The target is Halocyanin domain protein, from Archaea.

Target sequence: MDEFPRRRLLSAAGGASVAALAGCLGGGDTDGPTPYDGYLRGANNFEAVADRTDASTVTVAVGANSGLSFAPAAVKISPETTVVWEWTGRGGQHNIVAGDGSFESEYYLKEGSSFSHTFESPGVYKYHCTPHQTQGMLGVIEVVEP

Starting antibody Fv, with the heavy chain (HC) and light chain (LC) each numbered sequentially: VH: QVQLQESGPGLVKPSETLSLTCTVSGFSVSKYKLHWVRQAPGKGLEWLGVILVSGRTYYNTPFTSRLTISVDTSKNQFSLKLSSVTAADTAVYYCARQDNIGLDHWGQGTLVTVSS VL: EIVLTQSPDFQSVTPKEKVTITCRASQSIEPSLHWYQQKPDQSPKLLIKHASQLLSGIPSRFSGSGSGTDFTLTINSLEAEDAATYYCQQNARWQPTFGQGTKLEIK

Every structure here is predicted, and everything said about binding is inferred from those models rather than measured.

## Step 1: HC I101N

HC I101N, in CDR-H3, is predicted to be very harmful. The isoleucine lies against T57, T82 and V84 on the target's strands, and with asparagine in its place the Fv has no reliable pose. Threonine and valine both present methyl groups, so this patch probably suits an aliphatic partner better than an amide that has to shed water to sit there. The starting design stays the best design so far.

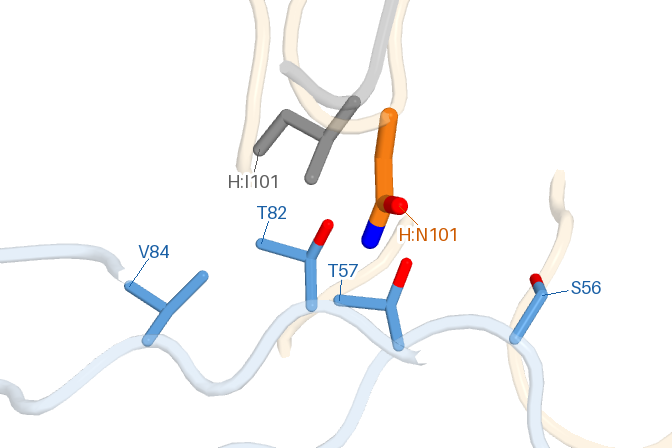
HC I101N laid onto the earlier design's pose, with the old side chain in gray, the new one in orange and target S56, T57, T82 and V84 in blue. These views use one predicted model apiece and draw its polar contacts as dashes; the text counts only contacts that most of the models share.

## Step 2: HC R56L

With HC R56L, in CDR-H2, the Fv is predicted to bind much more weakly. The arginine reaches the target's C-terminal end, where it forms a salt bridge with E145 and rests against P146. Leucine is shorter and uncharged, so lost reach or lost charge could be responsible, but the variant is placed too uncertainly to tell which. HC R56 stays.

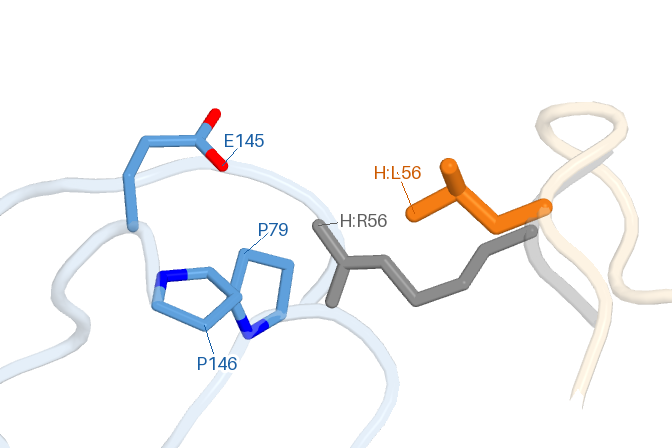
HC R56L superimposed on the earlier pose, beside target P79, E145 and P146.

## Step 3: LC P31Y and S32R

The CDR-L1 pair LC P31Y and S32R is predicted to do considerable harm. In the starting design, LC P31 sits against target T59 and LC S32 against target T57; after the edits, no convincing arrangement emerges. Both replacements are much larger and may not fit where the loop runs close to that strand. Neither can be blamed individually, and both are dropped.

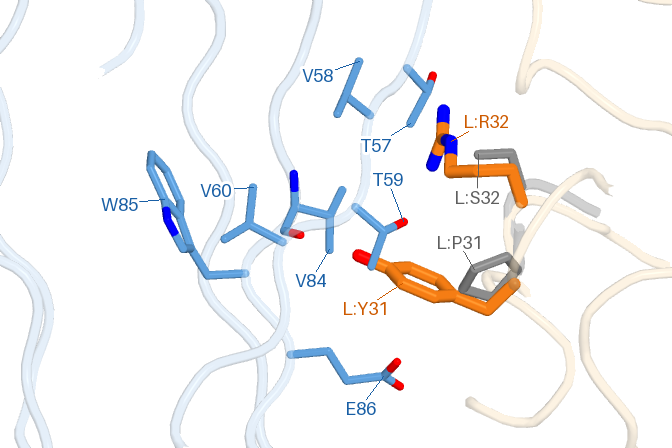
LC P31Y and S32R laid onto the earlier pose, with target T57 to V60 and V84 to E86.

## Step 4: HC N100L and LC W94Y

Combining HC N100L in CDR-H3 with LC W94Y in CDR-L3 gives far weaker predicted binding. HC N100 only grazes target T82 and S116. LC W94, by contrast, spreads across target D54, A55, S56, E80 and T81 and hydrogen bonds to the backbone of A55. The variant does not dock reliably.

The tryptophan is the natural suspect, since tyrosine has a smaller ring and puts its donor elsewhere, but this pair does not separate the two effects. Neither edit is kept.

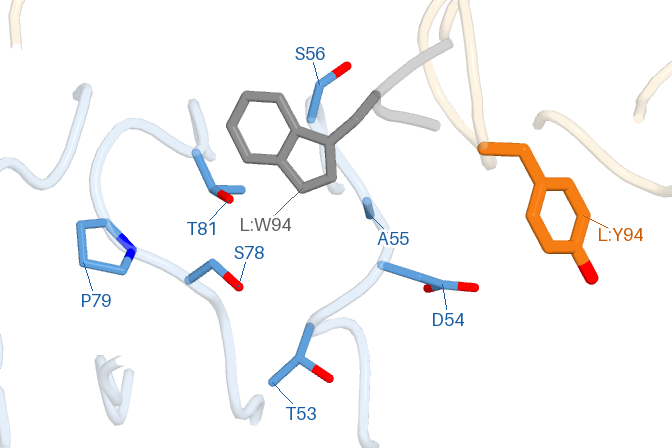
LC W94Y overlaid on the earlier pose, among target T53 to S56, S78, P79 and T81.

## Step 5: LC S32D

On its own, LC S32D is predicted to be harmful. The serine lies against target T57, and with aspartate the binding mode becomes uncertain. A carboxylate is costly to desolvate, and a neutral threonine offers no countercharge, which may explain the loss. The starting design remains the best design so far.

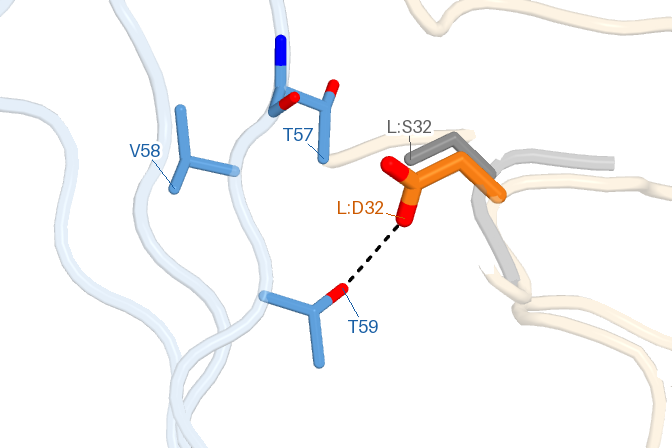
LC S32D next to target T57, V58 and T59.

## Step 6: LC A92Y

With LC A92Y, in CDR-L3, the Fv is predicted to bind more tightly. The alanine takes part through its main chain, which hydrogen bonds to the backbone of target S56. That bond is not seen in this variant, but the tyrosine reaches out to lie against target R52, and LC H50 in CDR-L2 gains a hydrogen bond to target T59.

An aromatic ring is a good partner for arginine's flat guanidinium and aliphatic stem. The gain could come from that added surface, from a small resettling of the light chain, or both. LC A92Y is carried forward into the new best design so far.

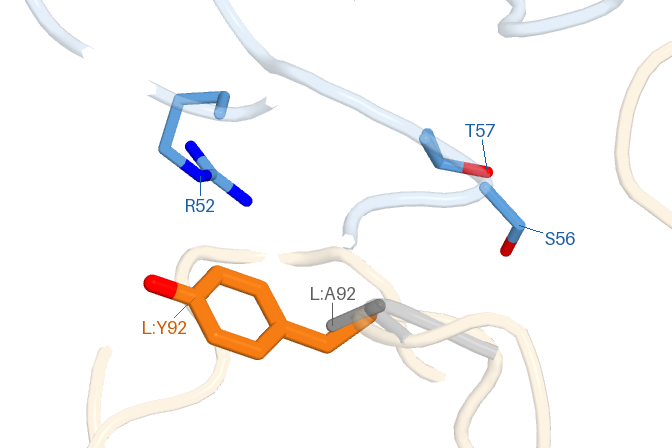
LC A92Y with target R52, S56 and T57.

## Step 7: LC S32P and Y92R

Together, LC S32P and Y92R are predicted to be strongly harmful. Beforehand, LC S32 just brushes target T57 and T59, while LC Y92 leans on target R52. Afterward there is no dependable pose to inspect. Arginine at LC 92 would bring a positive charge near target R52, and proline at LC 32 removes a backbone NH and constrains CDR-L1. Either could account for the result, and both are discarded.

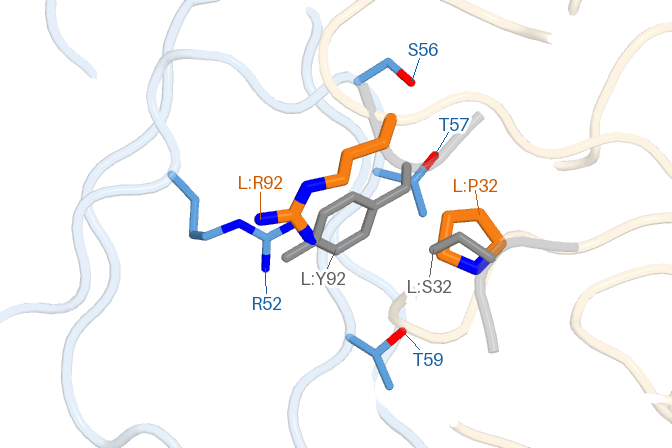
LC S32P and Y92R laid onto the earlier pose, near target R52, S56, T57 and T59.

## Step 8: LC E30Y

LC E30Y, in CDR-L1, makes predicted binding much weaker. The glutamate forms a salt bridge with target R52 and a hydrogen bond to the backbone of target T59, engaging a loop and a strand at once. The tyrosine variant cannot be placed with any certainty, plausibly because a bulky neutral ring cannot do the carboxylate's combined job. LC E30 is retained.

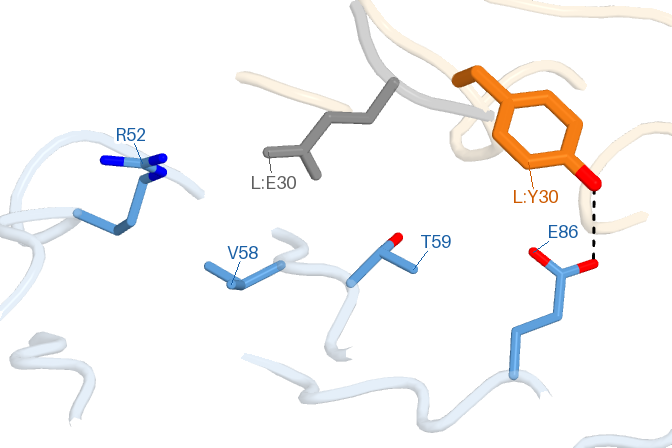
LC E30Y among target R52, V58, T59 and E86.

## Step 9: HC L52R and V53K

The CDR-H2 edits HC L52R and V53K are predicted to be harmful as a pair. The arginine still lies against target E80, as the leucine does. The lysine preserves the main-chain hydrogen bond to E80 and also reaches target E120, with which it packs and forms a salt bridge. Elsewhere, LC W94 loses its contact with target T81.

The new ion pair is evidently not enough. The shift at LC W94 may be part of the cost, although this step cannot assign it to either edit. Both are left behind.

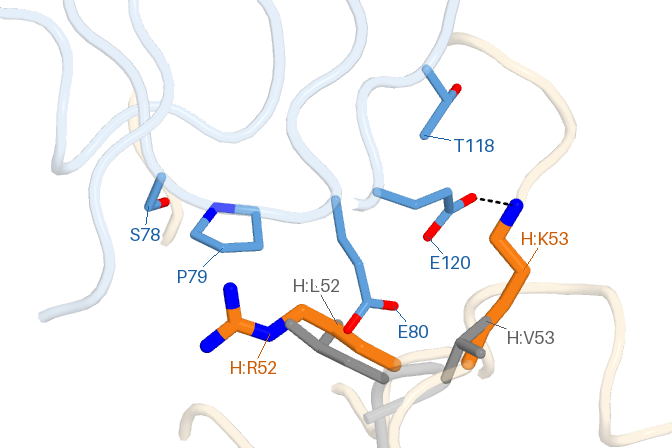
HC L52R and V53K with target S78, P79, E80, T118 and E120.

## Step 10: HC I101V

HC I101V is predicted to be harmless, though no improvement. Valine, one carbon smaller, stays against target T82 but gives up the isoleucine's contacts with target T57 and V84. Set beside the asparagine of step 1, this suggests that nonpolar, branched character matters more here than full reach. The best design so far keeps isoleucine.

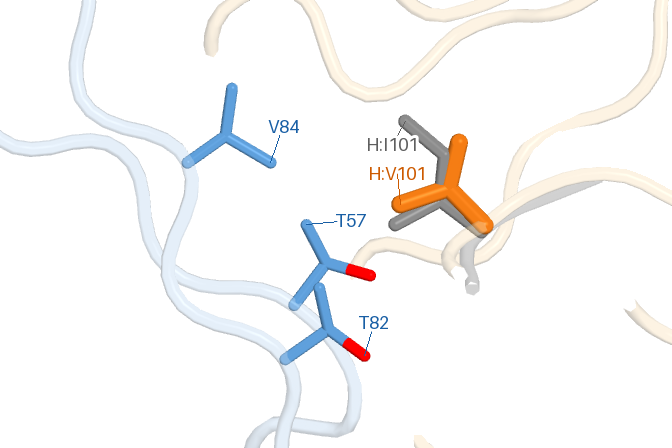
HC I101V facing target T57, T82 and V84.

## Step 11: LC N91G

LC N91G, in CDR-L3, is predicted to be helpful. The asparagine hydrogen bonds through its backbone to target S56 and T57, and through its side chain to T57. Glycine keeps the backbone bonds and necessarily loses the other.

The contacts alone do not explain a gain. Perhaps the amide costs more to bury than its bond repays, or glycine lets the loop sit more comfortably. The edit joins LC A92Y in the best design so far.

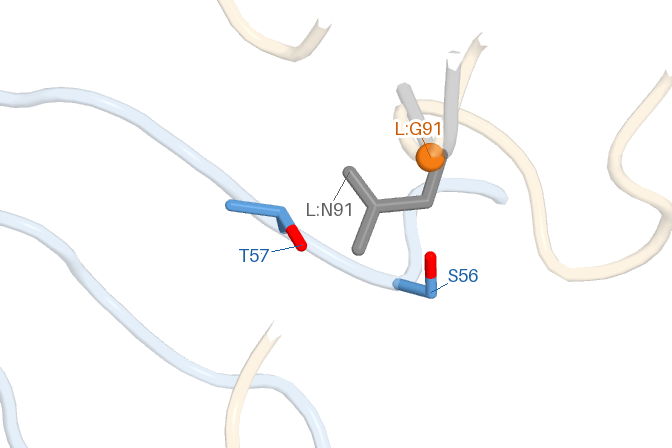
LC N91G beside target S56 and T57.

## Step 12: LC E30L

The LC E30L variant is predicted to bind far more weakly. The salt bridge to target R52 and the hydrogen bond to the T59 backbone both disappear, and leucine finds no lasting contact in exchange. Leucine is close to glutamate in size, so this points to the missing carboxylate, more than bulk, as the problem it shares with tyrosine. The glutamate stays.

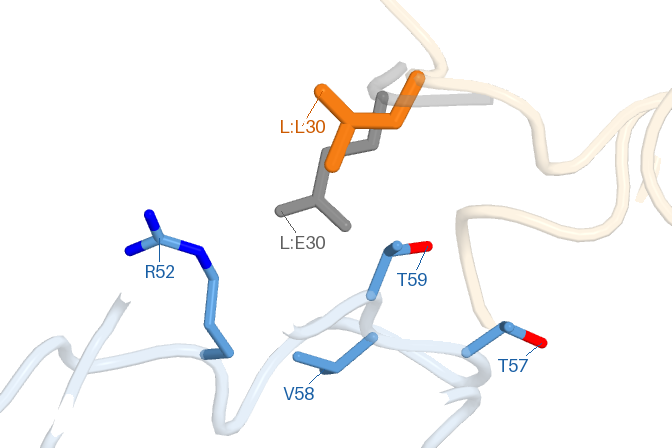
LC E30L with target R52, T57, V58 and T59.

## Step 13: HC V53K and D104E

HC V53K with HC D104E leaves predicted binding about the same. The lysine keeps the backbone hydrogen bond to target E80, now packs against that residue too, and forms a salt bridge with target E120. HC 104, in CDR-H3, has no persistent contact with the target as either aspartate or glutamate. Meanwhile, LC S32 loses its packing against target T57. Small gains and losses may be cancelling, and neither edit is adopted.

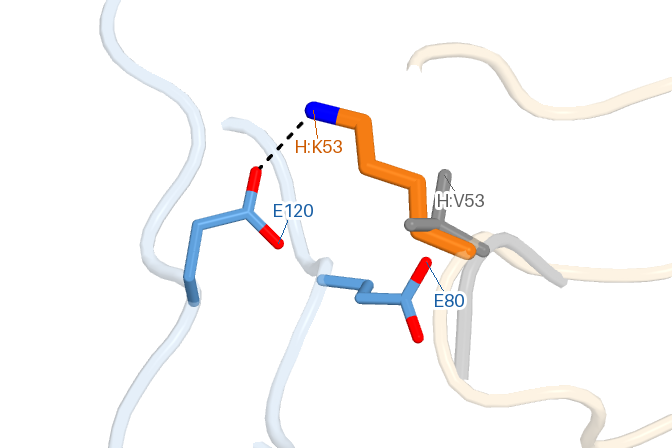
HC V53K near target E80 and E120.

## Step 14: HC V53K

Taken alone, HC V53K is predicted to be neutral. Like the valine, the lysine bonds to target E80 through its backbone, and it adds packing against E80 and E120 and a salt bridge to the latter. Surface ion pairs often repay little more than the cost of desolvating and ordering the side chains, which may be the case here.

By comparison, HC D104E appears to do little in step 13. HC L52R, alone or in combination with the lysine, becomes the likelier source of harm in step 9, though that design lacks LC N91G. HC V53 remains.

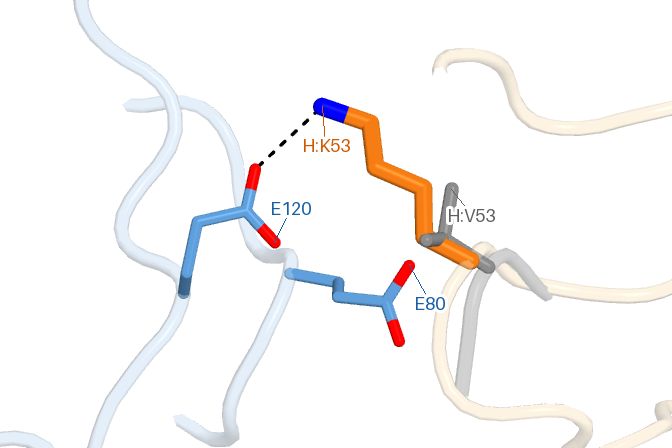
The single edit HC V53K with target E80 and E120.

## Step 15: LC E30I

A large loss of binding is predicted for LC E30I. Isoleucine makes only glancing contact with target T59 and replaces neither the backbone hydrogen bond there nor the salt bridge to target R52. It follows tyrosine and leucine, strengthening the inference that this site needs the charge and hydrogen bonding of a carboxylate. The edit is dropped.

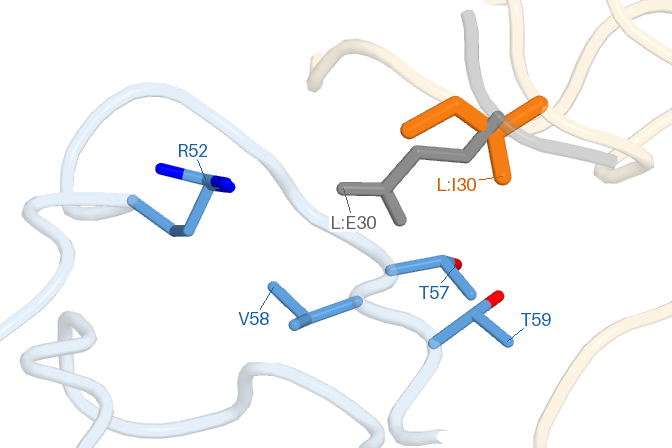
LC E30I beside target R52, T57, V58 and T59.

## Step 16: LC P31G and S32A

With LC P31G and S32A, the Fv is predicted to bind more tightly. Glycine only skims target T59, where the proline rests against it, and alanine maintains the serine's contact with target T57. Over in CDR-L3, LC Y92 gains packing against target A55.

Smaller residues may let the light chain settle better along the strand, which would also fit the poor result for the bulky pair in step 3. The credit cannot be divided between the edits, and both are carried forward.

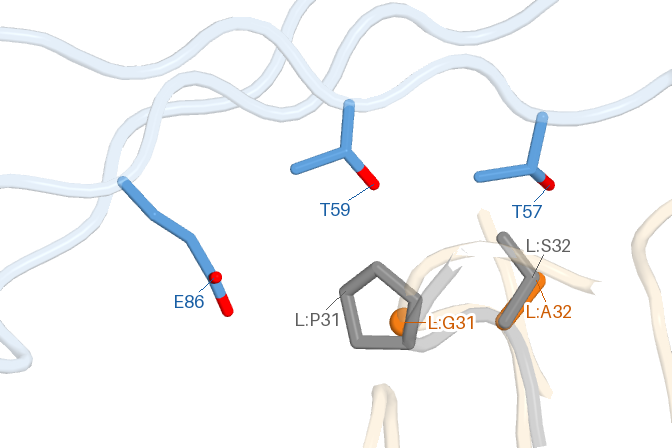
LC P31G and S32A with target T57, T59 and E86.

## The final design

The best design overall comes from step 16 and carries LC P31G, S32A, N91G and A92Y, with the heavy chain unchanged. It is predicted to bind much more tightly than the starting Fv, and its interface is modelled with confidence.

Final sequence: VH: QVQLQESGPGLVKPSETLSLTCTVSGFSVSKYKLHWVRQAPGKGLEWLGVILVSGRTYYNTPFTSRLTISVDTSKNQFSLKLSSVTAADTAVYYCARQDNIGLDHWGQGTLVTVSS VL: EIVLTQSPDFQSVTPKEKVTITCRASQSIEGALHWYQQKPDQSPKLLIKHASQLLSGIPSRFSGSGSGTDFTLTINSLEAEDAATYYCQQGYRWQPTFGQGTKLEIK

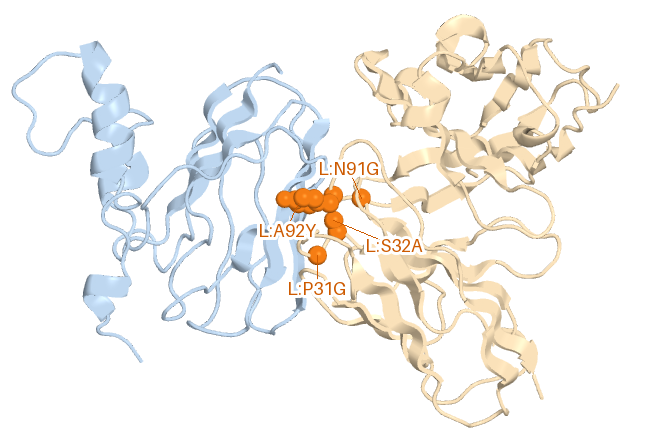
The whole final complex, with the target in pale blue, the binder in pale orange and the side chains that differ from the start as orange spheres.

## What this target wants from a binder

The predictions favor a light chain fitted closely to the target's loop and strand from R52 to T59. The clearest preference is glutamate at LC 30, pairing with target R52 and bonding to the T59 backbone. Nearby, small uncharged residues do best: glycine and alanine together at LC 31 and 32, and glycine at LC 91, whose backbone engages target S56 and T57.

LC 92 favors tyrosine, which first lies against target R52 but in the final model packs against A55 and bonds backbone to backbone with S56. LC R93 pairs with target D54, and LC W94 covers target D54 to S56, E80 and T81. LC H50 meets target T59, V84 and E86, and LC Q53 bonds to target S114. Of these last four binder positions, none is edited alone, so their importance is inferred mainly from contacts.

On the heavy chain, the predictions favor isoleucine or valine at HC 101, against target T82. They also favor arginine at HC 56, which still rests on target P146 in the final model although its salt bridge to E145 is no longer seen. HC K33, L52, V53 and S54 gather around target E80, and HC N100 hydrogen bonds to target T82 and T118.

The models argue against hydrophobic or aromatic residues at LC 30, aspartate at LC 32, asparagine at HC 101 and leucine at HC 56. Bulk at LC 31 and 32, proline at LC 32, arginine at LC 92 or HC 52, and LC W94Y with HC N100L are also suspect, though only from paired edits. An extra salt bridge to target E120 brings no predicted benefit, so the better bet is to preserve the existing charged anchors and refine the fit around them.